Biochemist: The target is a VapC family toxin of a type II toxin-antitoxin system from Myxococcota, and the binder is a nanobody, with residues numbered sequentially along each chain shown.
Target sequence: MLLDTCALLWLVGDPARLSARRARAALESTETEAYVSAISGFEIAVKHQKGKLSLPLPPRGWLAQAFVAYVLRELPITLQIAALGPEVRVSHADPCDRMIVATAQLHGVPVMTSDHLISACKDIEIIW
Starting nanobody: QVQLVESGGGLVQAEGSLRLSCLVSGDIFSSAVVGWYRQAPGKQREFVARILLFDRIDYADSVRGRFTISKDNSKKTLYLQMGSLQPEDTAVYYCRLAYGSTYWGQGTQVTVSS

The predicted pose of the binder on its target:
Amino acid sequence: MLLDTCALLWLVGDPARLSARRARAALESTETEAYVSAISGFEIAVKHQKGKLSLPLPPRGWLAQAFVAYVLRELPITLQIAALGPEVRVSHADPCDRMIVATAQLHGVPVMTSDHLISACKDIEIIW
Amino acid sequence: QVQLVESGGGLVQAEGSLRLSCLVSGDIFSSAVVGWYRQAPGKQREFVARILLFDRIDYADSVRGRFTISKDNSKKTLYLQMGSLQPEDTAVYYCRLAYGSTYWGQGTQVTVSS
């Protein structure tokens, strides 16, 4: 499954907020691989730089620890994903959300998200 | 190489208590996500409790309020204090460590008699 940026932030910083039944089951499972798009790294770094996100470590260190401790796998933004991003069927989504949806679509993996705009996309499976 | 060794299992009467320990070899213990899982006969392995990054603690709903997870970084040991034990808690309890990969102990049997 592919975590959106908010799900990643909650998993590491405030796991009580991941209270949705399917999300908890997926994260508690020993059978489910957790992916994170490289675009979430950019989004976290930008929000932290702008003072809109507080982290206990600088963003690069925080991401490195999160990936190691939660055994997360990075999915890079390829040219194919970047080119698909504008065409994904998600209304009013920002570029970062479009990259996440495009990544999930091309890899055929569900997205863990509480975002109503992403959840409305019928081209991807949602875990929440 | 990382090795995990559980101990402290045994037979206990319902409403009783046990304390499990998991000794971890290796320097990664303090930086890892560590936790307990259990497997009853004929069932899939299920989550019990874990200590996340920045010492956040997460419990399965079935054990919240009865079990307490803790760790001692200097002893590289993870603990599970189990109270108010019920027959449904009967299982093999496994220690799990996540750091770049997932590592499992061999398990310790807990049997709760009615």
């Amino acid at each position: 499954m592919l975590l959106d940026t908010c799900a990643l932030l909650w998993l590491v910083g405030d796991p009580a907020r991941l209270s949705a039944r399917r999300a908890r089951a997926a994260l508690e499972s020993t059978e489910t691989e957790a992916y994170v798009s490289a675009i979430s790294g950019f989004e976290i770094a930008v929000k932290h730089q702008k003072g809109k996100l507080s982290l206990p470590l600088p963003p690069r260190g925080w991401l490195a620890q999160a990936f190691v401790a939660y055994v997360l796998r990075e999915l890079p933004i390829t040219l194919q994903i970047a080119a698909l991003g504008p065409e994904v069927r998600v209304s009013h989504a920002d570029p970062c959300d479009r990259m996440i949806v495009a990544t999930a679509q091309l890899h055929g993996v569900p997205v863990m998200t509480s975002d109503h705009l992403i959840s409305a996309c019928k081209d991807i499976e949602i875990i929440w | 190489q990382v090795q995990l060794v559980e101990s402290g299992g045994g037979l206990v009467q319902a409403e009783g208590s046990l304390r499990l320990s998991c000794l971890v070899s290796g320097d990664i213990f303090s930086s890892a996500v560590v936790g307990w899982y259990r497997q009853a006969p004929g069932k899939q392995r299920e989550f019990v409790a874990r200590i996340l990054l920045f010492d956040r603690i997460d419990y399965a709903d079935s054990v919240r309020g009865r079990f307490t997870i803790s760790k001692d970084n200097s002893k590289k040991t993870l603990y599970l204090q189990m109270g108010s034990l019920q027959p449904e808690d009967t299982a093999v309890y496994y220690c799990r460590l996540a750091y770049g990969s997932t590592y499992w102990g061999q398990g310790t049997q807990v049997t709760v008699s009615s």
Structures and binding effects alike are computed by a model that judges the interface; nothing here is measured. The first trial pairs two substitutions in CDR3: Y to F at position 99 and G to L at position 100. In the starting design, Y99 rests against the target's V68, and G100 shares a backbone-to-backbone hydrogen bond with that same V68. Is it true, as my colleague thinks, that this double variant is predicted to bind more poorly than the starting design, our first reference?

Structural biologist: Yes, your colleague's view matches the prediction, and the drop is large. The model settles on no reliable placement for F99 or L100, so there are no new contacts to read. F lacks the hydroxyl of Y, and L puts a greasy side chain where G has none, but the trial cannot say which change does the damage. The reference stays as it was.

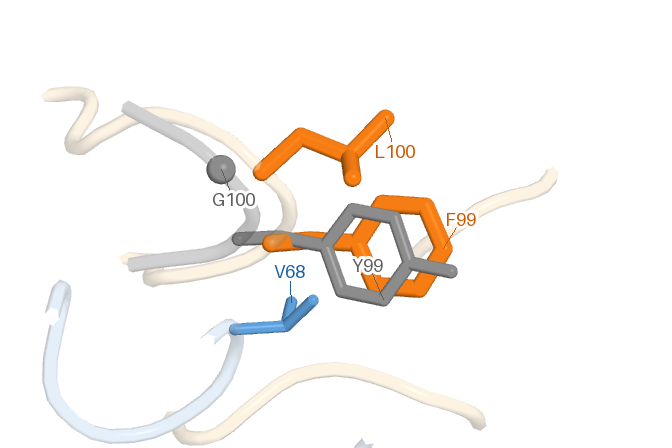
Close-up of Y99F and G100L, with the old side chains in gray, the new ones in orange and the target's V68 in blue. These views use one predicted model apiece and draw its polar contacts as dashes; the discussion ignores those that don't recur across predictions.

Biochemist: The next trial swaps the shapes of two CDR2 neighbors: L to F at position 53 and F to L at position 54. L53 lies against the target's Q65, A69 and Y70, and its backbone hydrogen-bonds to Y70. F54 sits among the target's V12, P56, L57 and W62. Would you be able to tell me whether the pair is predicted to damage the interface?

Structural biologist: Yes, binding is predicted to suffer badly, and neither substitution is kept. The variant has no dependable modelled pose. Both positions stay hydrophobic, so greasiness alone is probably not enough here; the size and shape of each side chain seem to matter too. The two effects remain tangled.

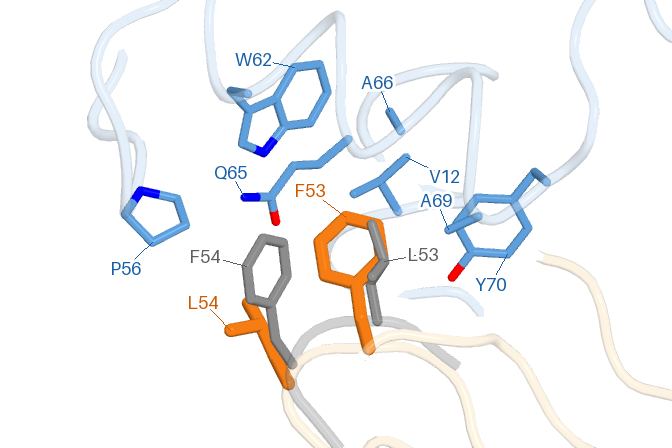
Close-up of L53F and F54L, with the target's V12, P56, W62, Q65, A66, A69 and Y70.

Biochemist: Now A to N at position 32, in CDR1. A32 has no steady contact with the target. Should this substitution go into the affinity-maturation round?

Structural biologist: No; it is predicted to undermine binding severely, so A32 stays in the reference. N32 gains no contact that can be trusted, because the pose itself is unreliable. Since A32 wasn't touching the target to begin with, the contacts don't explain the loss.

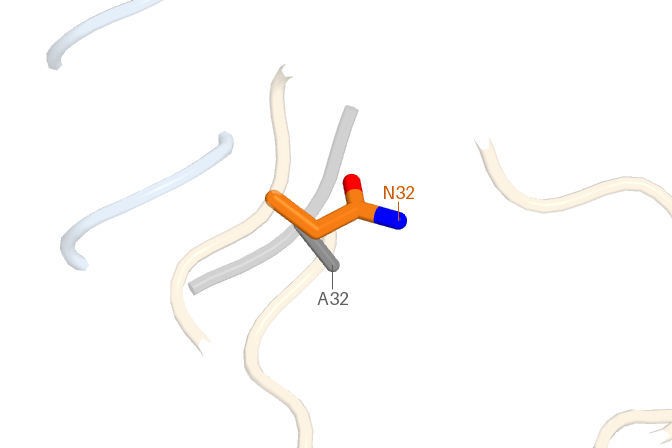
Close-up of A32N, where no target residue is close enough to be drawn.

Biochemist: Two more CDR2 substitutions come together: L to V at position 52 and D to F at position 58. L52 nestles against the target's P15 and Y70. D58 forms a salt bridge with the target's R24, though it also lies near E28, which carries the same negative charge. Would the pair hurt how this binder is predicted to stick to the target?

Structural biologist: Yes, it is predicted to hurt a great deal, and the reference is unchanged. The model finds no trustworthy arrangement for V52 or F58. F is uncharged and cannot keep the salt bridge to R24, which is a plausible part of the loss, but V is also smaller than L, and the trial does not separate the two.

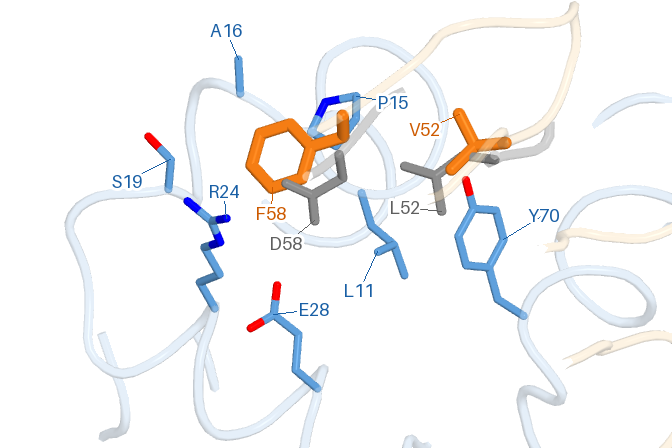
Close-up of D58F and L52V, with the target's L11, P15, A16, S19, R24, E28 and Y70.

Biochemist: Next is R to Y at position 50, also in CDR2. R50 makes only glancing contact with the target's L27. Does Y strengthen the predicted binding?

Structural biologist: No, predicted binding gets much weaker, and R50 is retained. Y50 has no well-defined position in the model. The substitution removes a positive charge, but such a slight contact with L27 does not account for so large a drop, so the cause stays open.

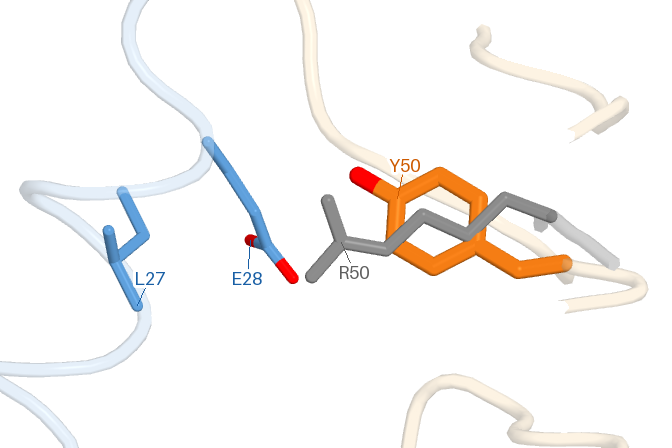
Close-up of R50Y, with the target's L27 and E28.

Biochemist: In CDR3, A98 only grazes the target's V68, A69 and V71. The trial changes A to S at position 98. After this substitution, is the predicted binding going down?

Structural biologist: No, it is predicted to go up, by a clear margin, so S98 is carried forward into the reference. The S98 side chain now hydrogen-bonds to the backbone of the target's A69. The likely reason is that S adds a small polar group to a side chain that is otherwise about the size of A.

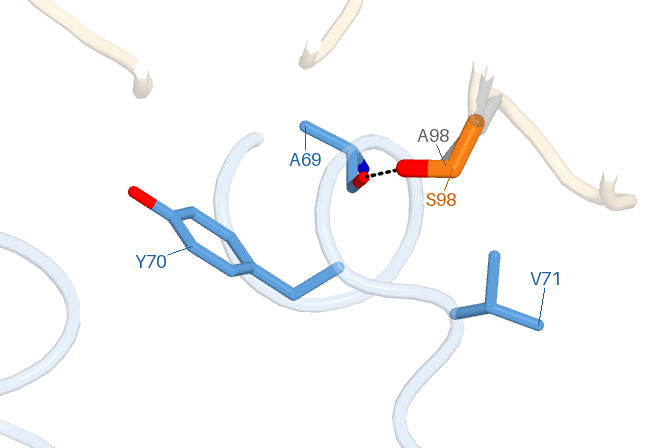
Close-up of A98S, with the target's A69, Y70 and V71.

Biochemist: Back to position 53, this time alone: L to I. L53 touches the target's Q65, A69 and Y70 and has that backbone hydrogen bond to Y70. Is it true, as my colleague thinks, that the I53 variant is predicted to bind more poorly than the reference?

Structural biologist: Yes, the prediction agrees, and the loss is large; L53 stays. I53 still meets Q65, A69 and Y70 and even adds V12, but the backbone hydrogen bond to Y70 is no longer seen. Losing it may contribute. L and I are equally greasy and equal in size, so the retained packing does not explain such a fall.

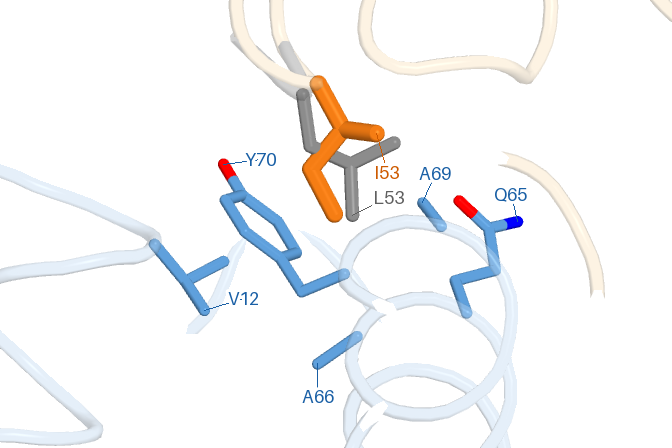
Close-up of L53I, with the target's V12, Q65, A66, A69 and Y70.

Biochemist: Position 54 also gets a trial of its own, F to L. F54 fills the space beside the target's V12, P56, L57 and W62. Would you be able to tell me whether L is predicted to damage the interface?

Structural biologist: Yes, predicted binding suffers heavily, and F54 remains. No credible pose emerges for L54. L is hydrophobic but lacks the flat aromatic ring, which probably matters beside P56 and W62. This substitution is damaging by itself, so it could account for much of the loss seen when it was paired with L53F, though F at position 53 remains untested alone.

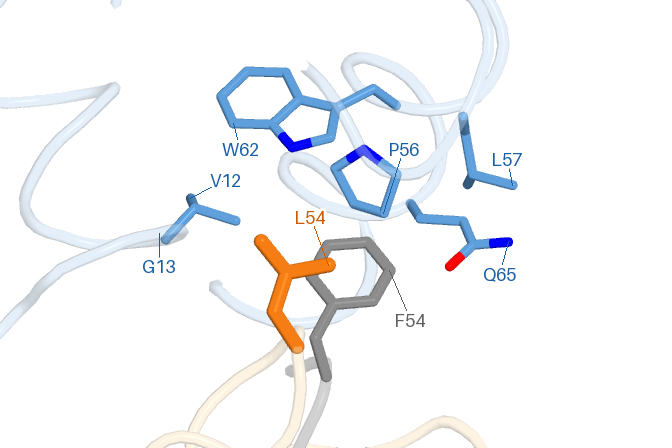
Close-up of F54L, the variant laid onto the earlier design's pose, with the target's V12, G13, P56, L57, W62 and Q65.

Biochemist: The next trial combines R to W at position 56, in CDR2, with T to V at position 102, in CDR3. The R56 side chain hydrogen-bonds to the backbone of the target's G13 and lies along P15. T102 has only marginal contact with the target's V71. Should the pair go into the affinity-maturation round?

Structural biologist: Yes; together they are predicted to boost binding clearly, and both enter the reference. W56 keeps the hydrogen bond to the G13 backbone and now covers G13, D14 and P15. V102 remains at the margin of V71. The broad aromatic surface of W against P15 is a reasonable explanation, but this trial alone cannot assign the gain to either substitution.

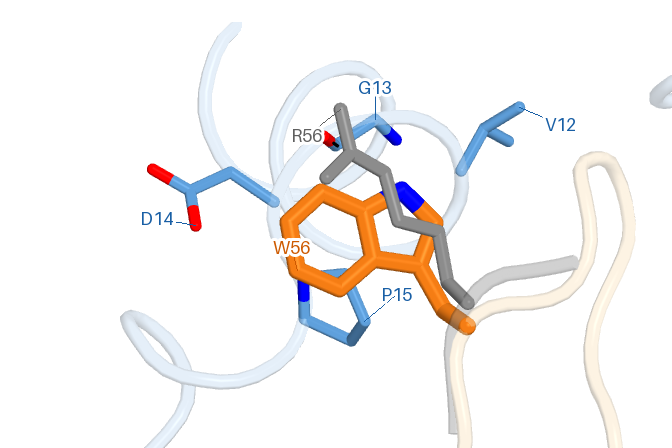
Close-up of R56W, with the target's V12, G13, D14 and P15.

Biochemist: Position 54 again, now F to Y. In the reference, F54 still lies against the target's V12, P56, L57 and W62. Would Y hurt how the binder is predicted to stick to the target?

Structural biologist: No, it is predicted to help, and plainly so; Y54 joins the reference. Y54 stays against P56 and hydrogen-bonds to the target's Q65, while the other hydrophobic contacts fade from the list. Elsewhere, the binder's D61 gains a salt bridge with the target's R24, and W56 loses its hydrogen bond to G13. Y probably suits the site because it keeps an aromatic ring and adds a polar group that can engage Q65.

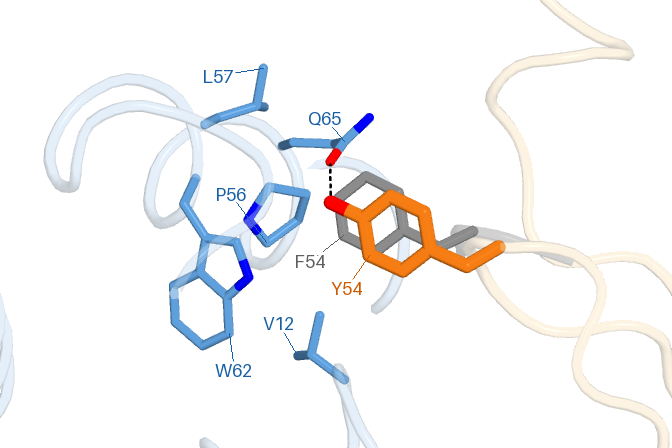
Close-up of F54Y, with the target's V12, P56, L57, W62 and Q65.

Biochemist: S98, which hydrogen-bonds to the backbone of the target's A69, is changed to W. Does this strengthen the predicted binding?

Structural biologist: No, predicted binding becomes far weaker, so S98 stays. The model cannot place W98 with any certainty. W is very much larger than S, and crowding near the target's A69 is the likely problem.

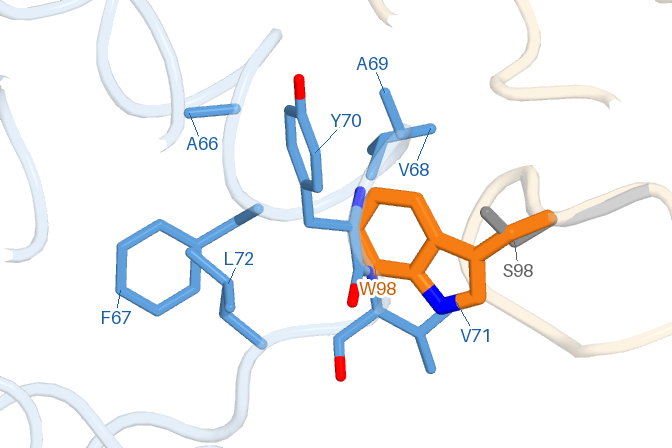
Close-up of S98W, the variant laid onto the earlier design's pose, with the target's A66, F67, V68, A69, Y70, V71 and L72.

Biochemist: The same position is tried with M in place of S, which puts the same hydrogen bond to A69 at stake. After this substitution, is the predicted binding going down?

Structural biologist: No, it is predicted to stay level, and the reference keeps S98. M98 gives up the hydrogen bond but lies against the target's Y70 and V71. Hydrophobic contact seems to make up for the lost polar one.

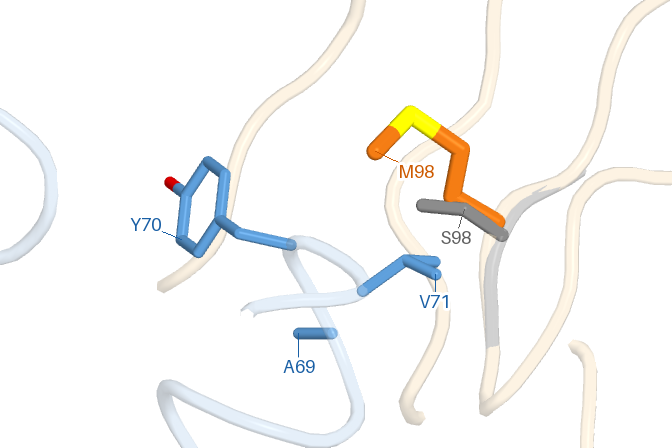
Close-up of S98M, with the target's A69, Y70 and V71.

Biochemist: Now W to R at position 56, which restores the starting residue while V102 stays in place. In the reference, W56 rests on the target's P15. Is it true, as my colleague thinks, that R56 is predicted to bind more poorly?

Structural biologist: Yes, the prediction supports your colleague, with a plain loss, and W56 is kept. R56 regains the side-chain hydrogen bond to the G13 backbone and still touches P15, yet that does not compensate. The aromatic surface of W is probably worth more here. This trial isolates position 56, so W earns credit in its own right; V102 still has none of its own.

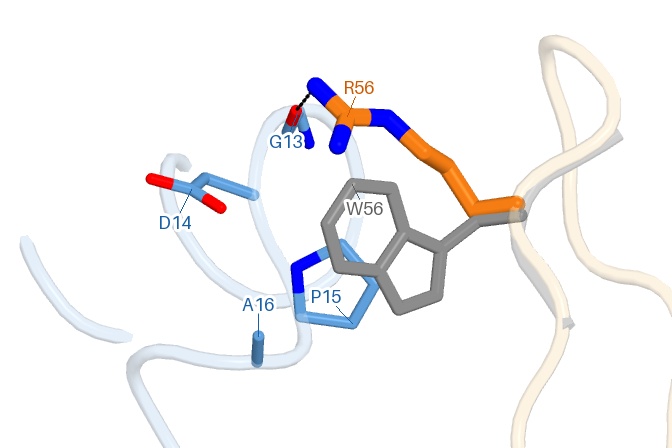
Close-up of W56R, with the target's G13, D14, P15 and A16.

Biochemist: G100, with its backbone-to-backbone hydrogen bond to the target's V68, is changed to Y. Would you be able to tell me whether this is predicted to damage the interface?

Structural biologist: Yes, predicted binding likely suffers, by a plain margin, and G100 remains. The binder adopts a different pose, in which Y100 lies against the target's Q80 and hydrogen-bonds to it through its backbone. The link to V68 is gone, and its loss may be part of the cost, though a shifted pose makes any single cause uncertain.

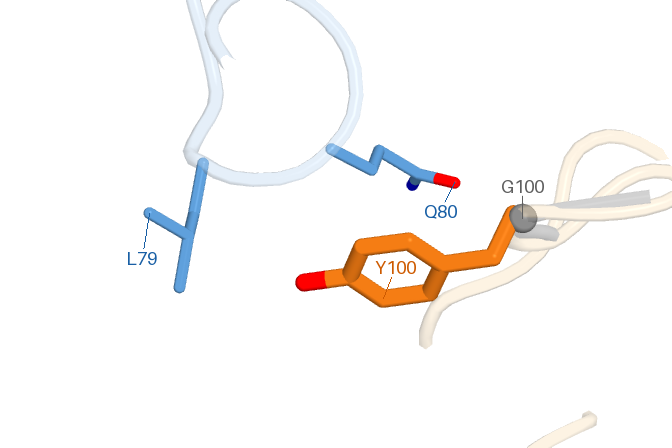
Close-up of G100Y, the old binder laid onto the new pose, with the target's L79 and Q80.

Biochemist: Position 100 once more, from G to R, with the same V68 hydrogen bond in question. Should R go into the affinity-maturation round?

Structural biologist: It is optional; predicted binding seems unaffected, so the reference keeps G100. R100 preserves the backbone-to-backbone hydrogen bond and also lies against V68. A large side chain is therefore tolerable here, perhaps because that bond survives.

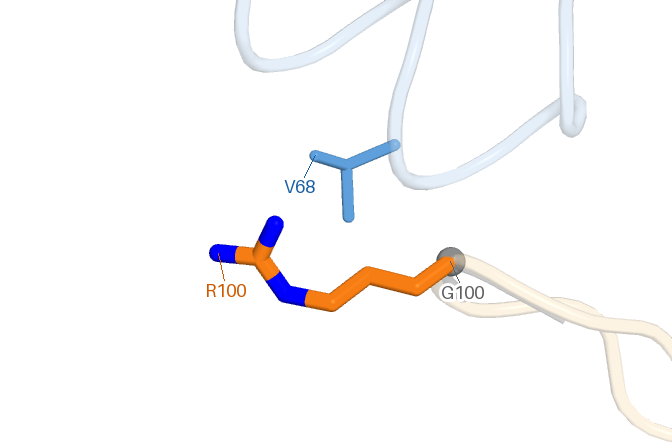
Close-up of G100R, with the target's V68.

Biochemist: Which design stands as the overall best?

Structural biologist: The one that took in Y54. Relative to the start, it carries Y54, W56, S98 and V102, and it is predicted to bind far better.
Final design: QVQLVESGGGLVQAEGSLRLSCLVSGDIFSSAVVGWYRQAPGKQREFVARILLYDWIDYADSVRGRFTISKDNSKKTLYLQMGSLQPEDTAVYYCRLSYGSVYWGQGTQVTVSS

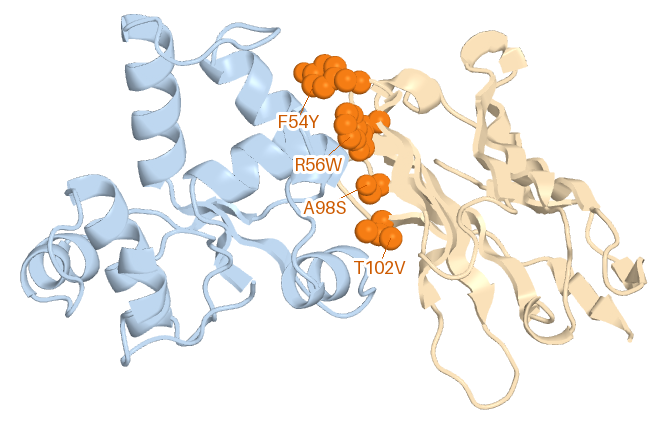
The whole final complex, with the target in pale blue, the binder in pale orange and the side chains that differ from the start as orange spheres.

Biochemist: So what does this target want from a binder?

Structural biologist: The predictions favor a mostly hydrophobic CDR2 with well-placed polar groups. At position 54, an aromatic side chain is needed beside the target's P56, and Y, which also reaches Q65, is preferred to F; L fails. Position 53 wants L, facing Q65, A69 and Y70, since even I is costly. Position 56 favors W over R against P15.

Charge matters around the target's R24, where D58 and D61 both form salt bridges in the final model. Keeping D58 is prudent, although its replacement was tested only alongside L52V. R50 is also best kept: its side chain hydrogen-bonds to the L27 backbone in the final model, and Y there is predicted to be harmful.

In CDR3, position 98 suits S, which bonds to the A69 backbone, or M, which uses hydrophobic contact instead; W is to be avoided. Position 100 should preserve the backbone bond to V68, as G and R do and Y does not. Y99 also meets V68, but its change to F was tested only together with G100L, so its own importance is unsettled. Finally, A32 is best left alone: N is predicted to be very costly there, for reasons the contacts do not reveal.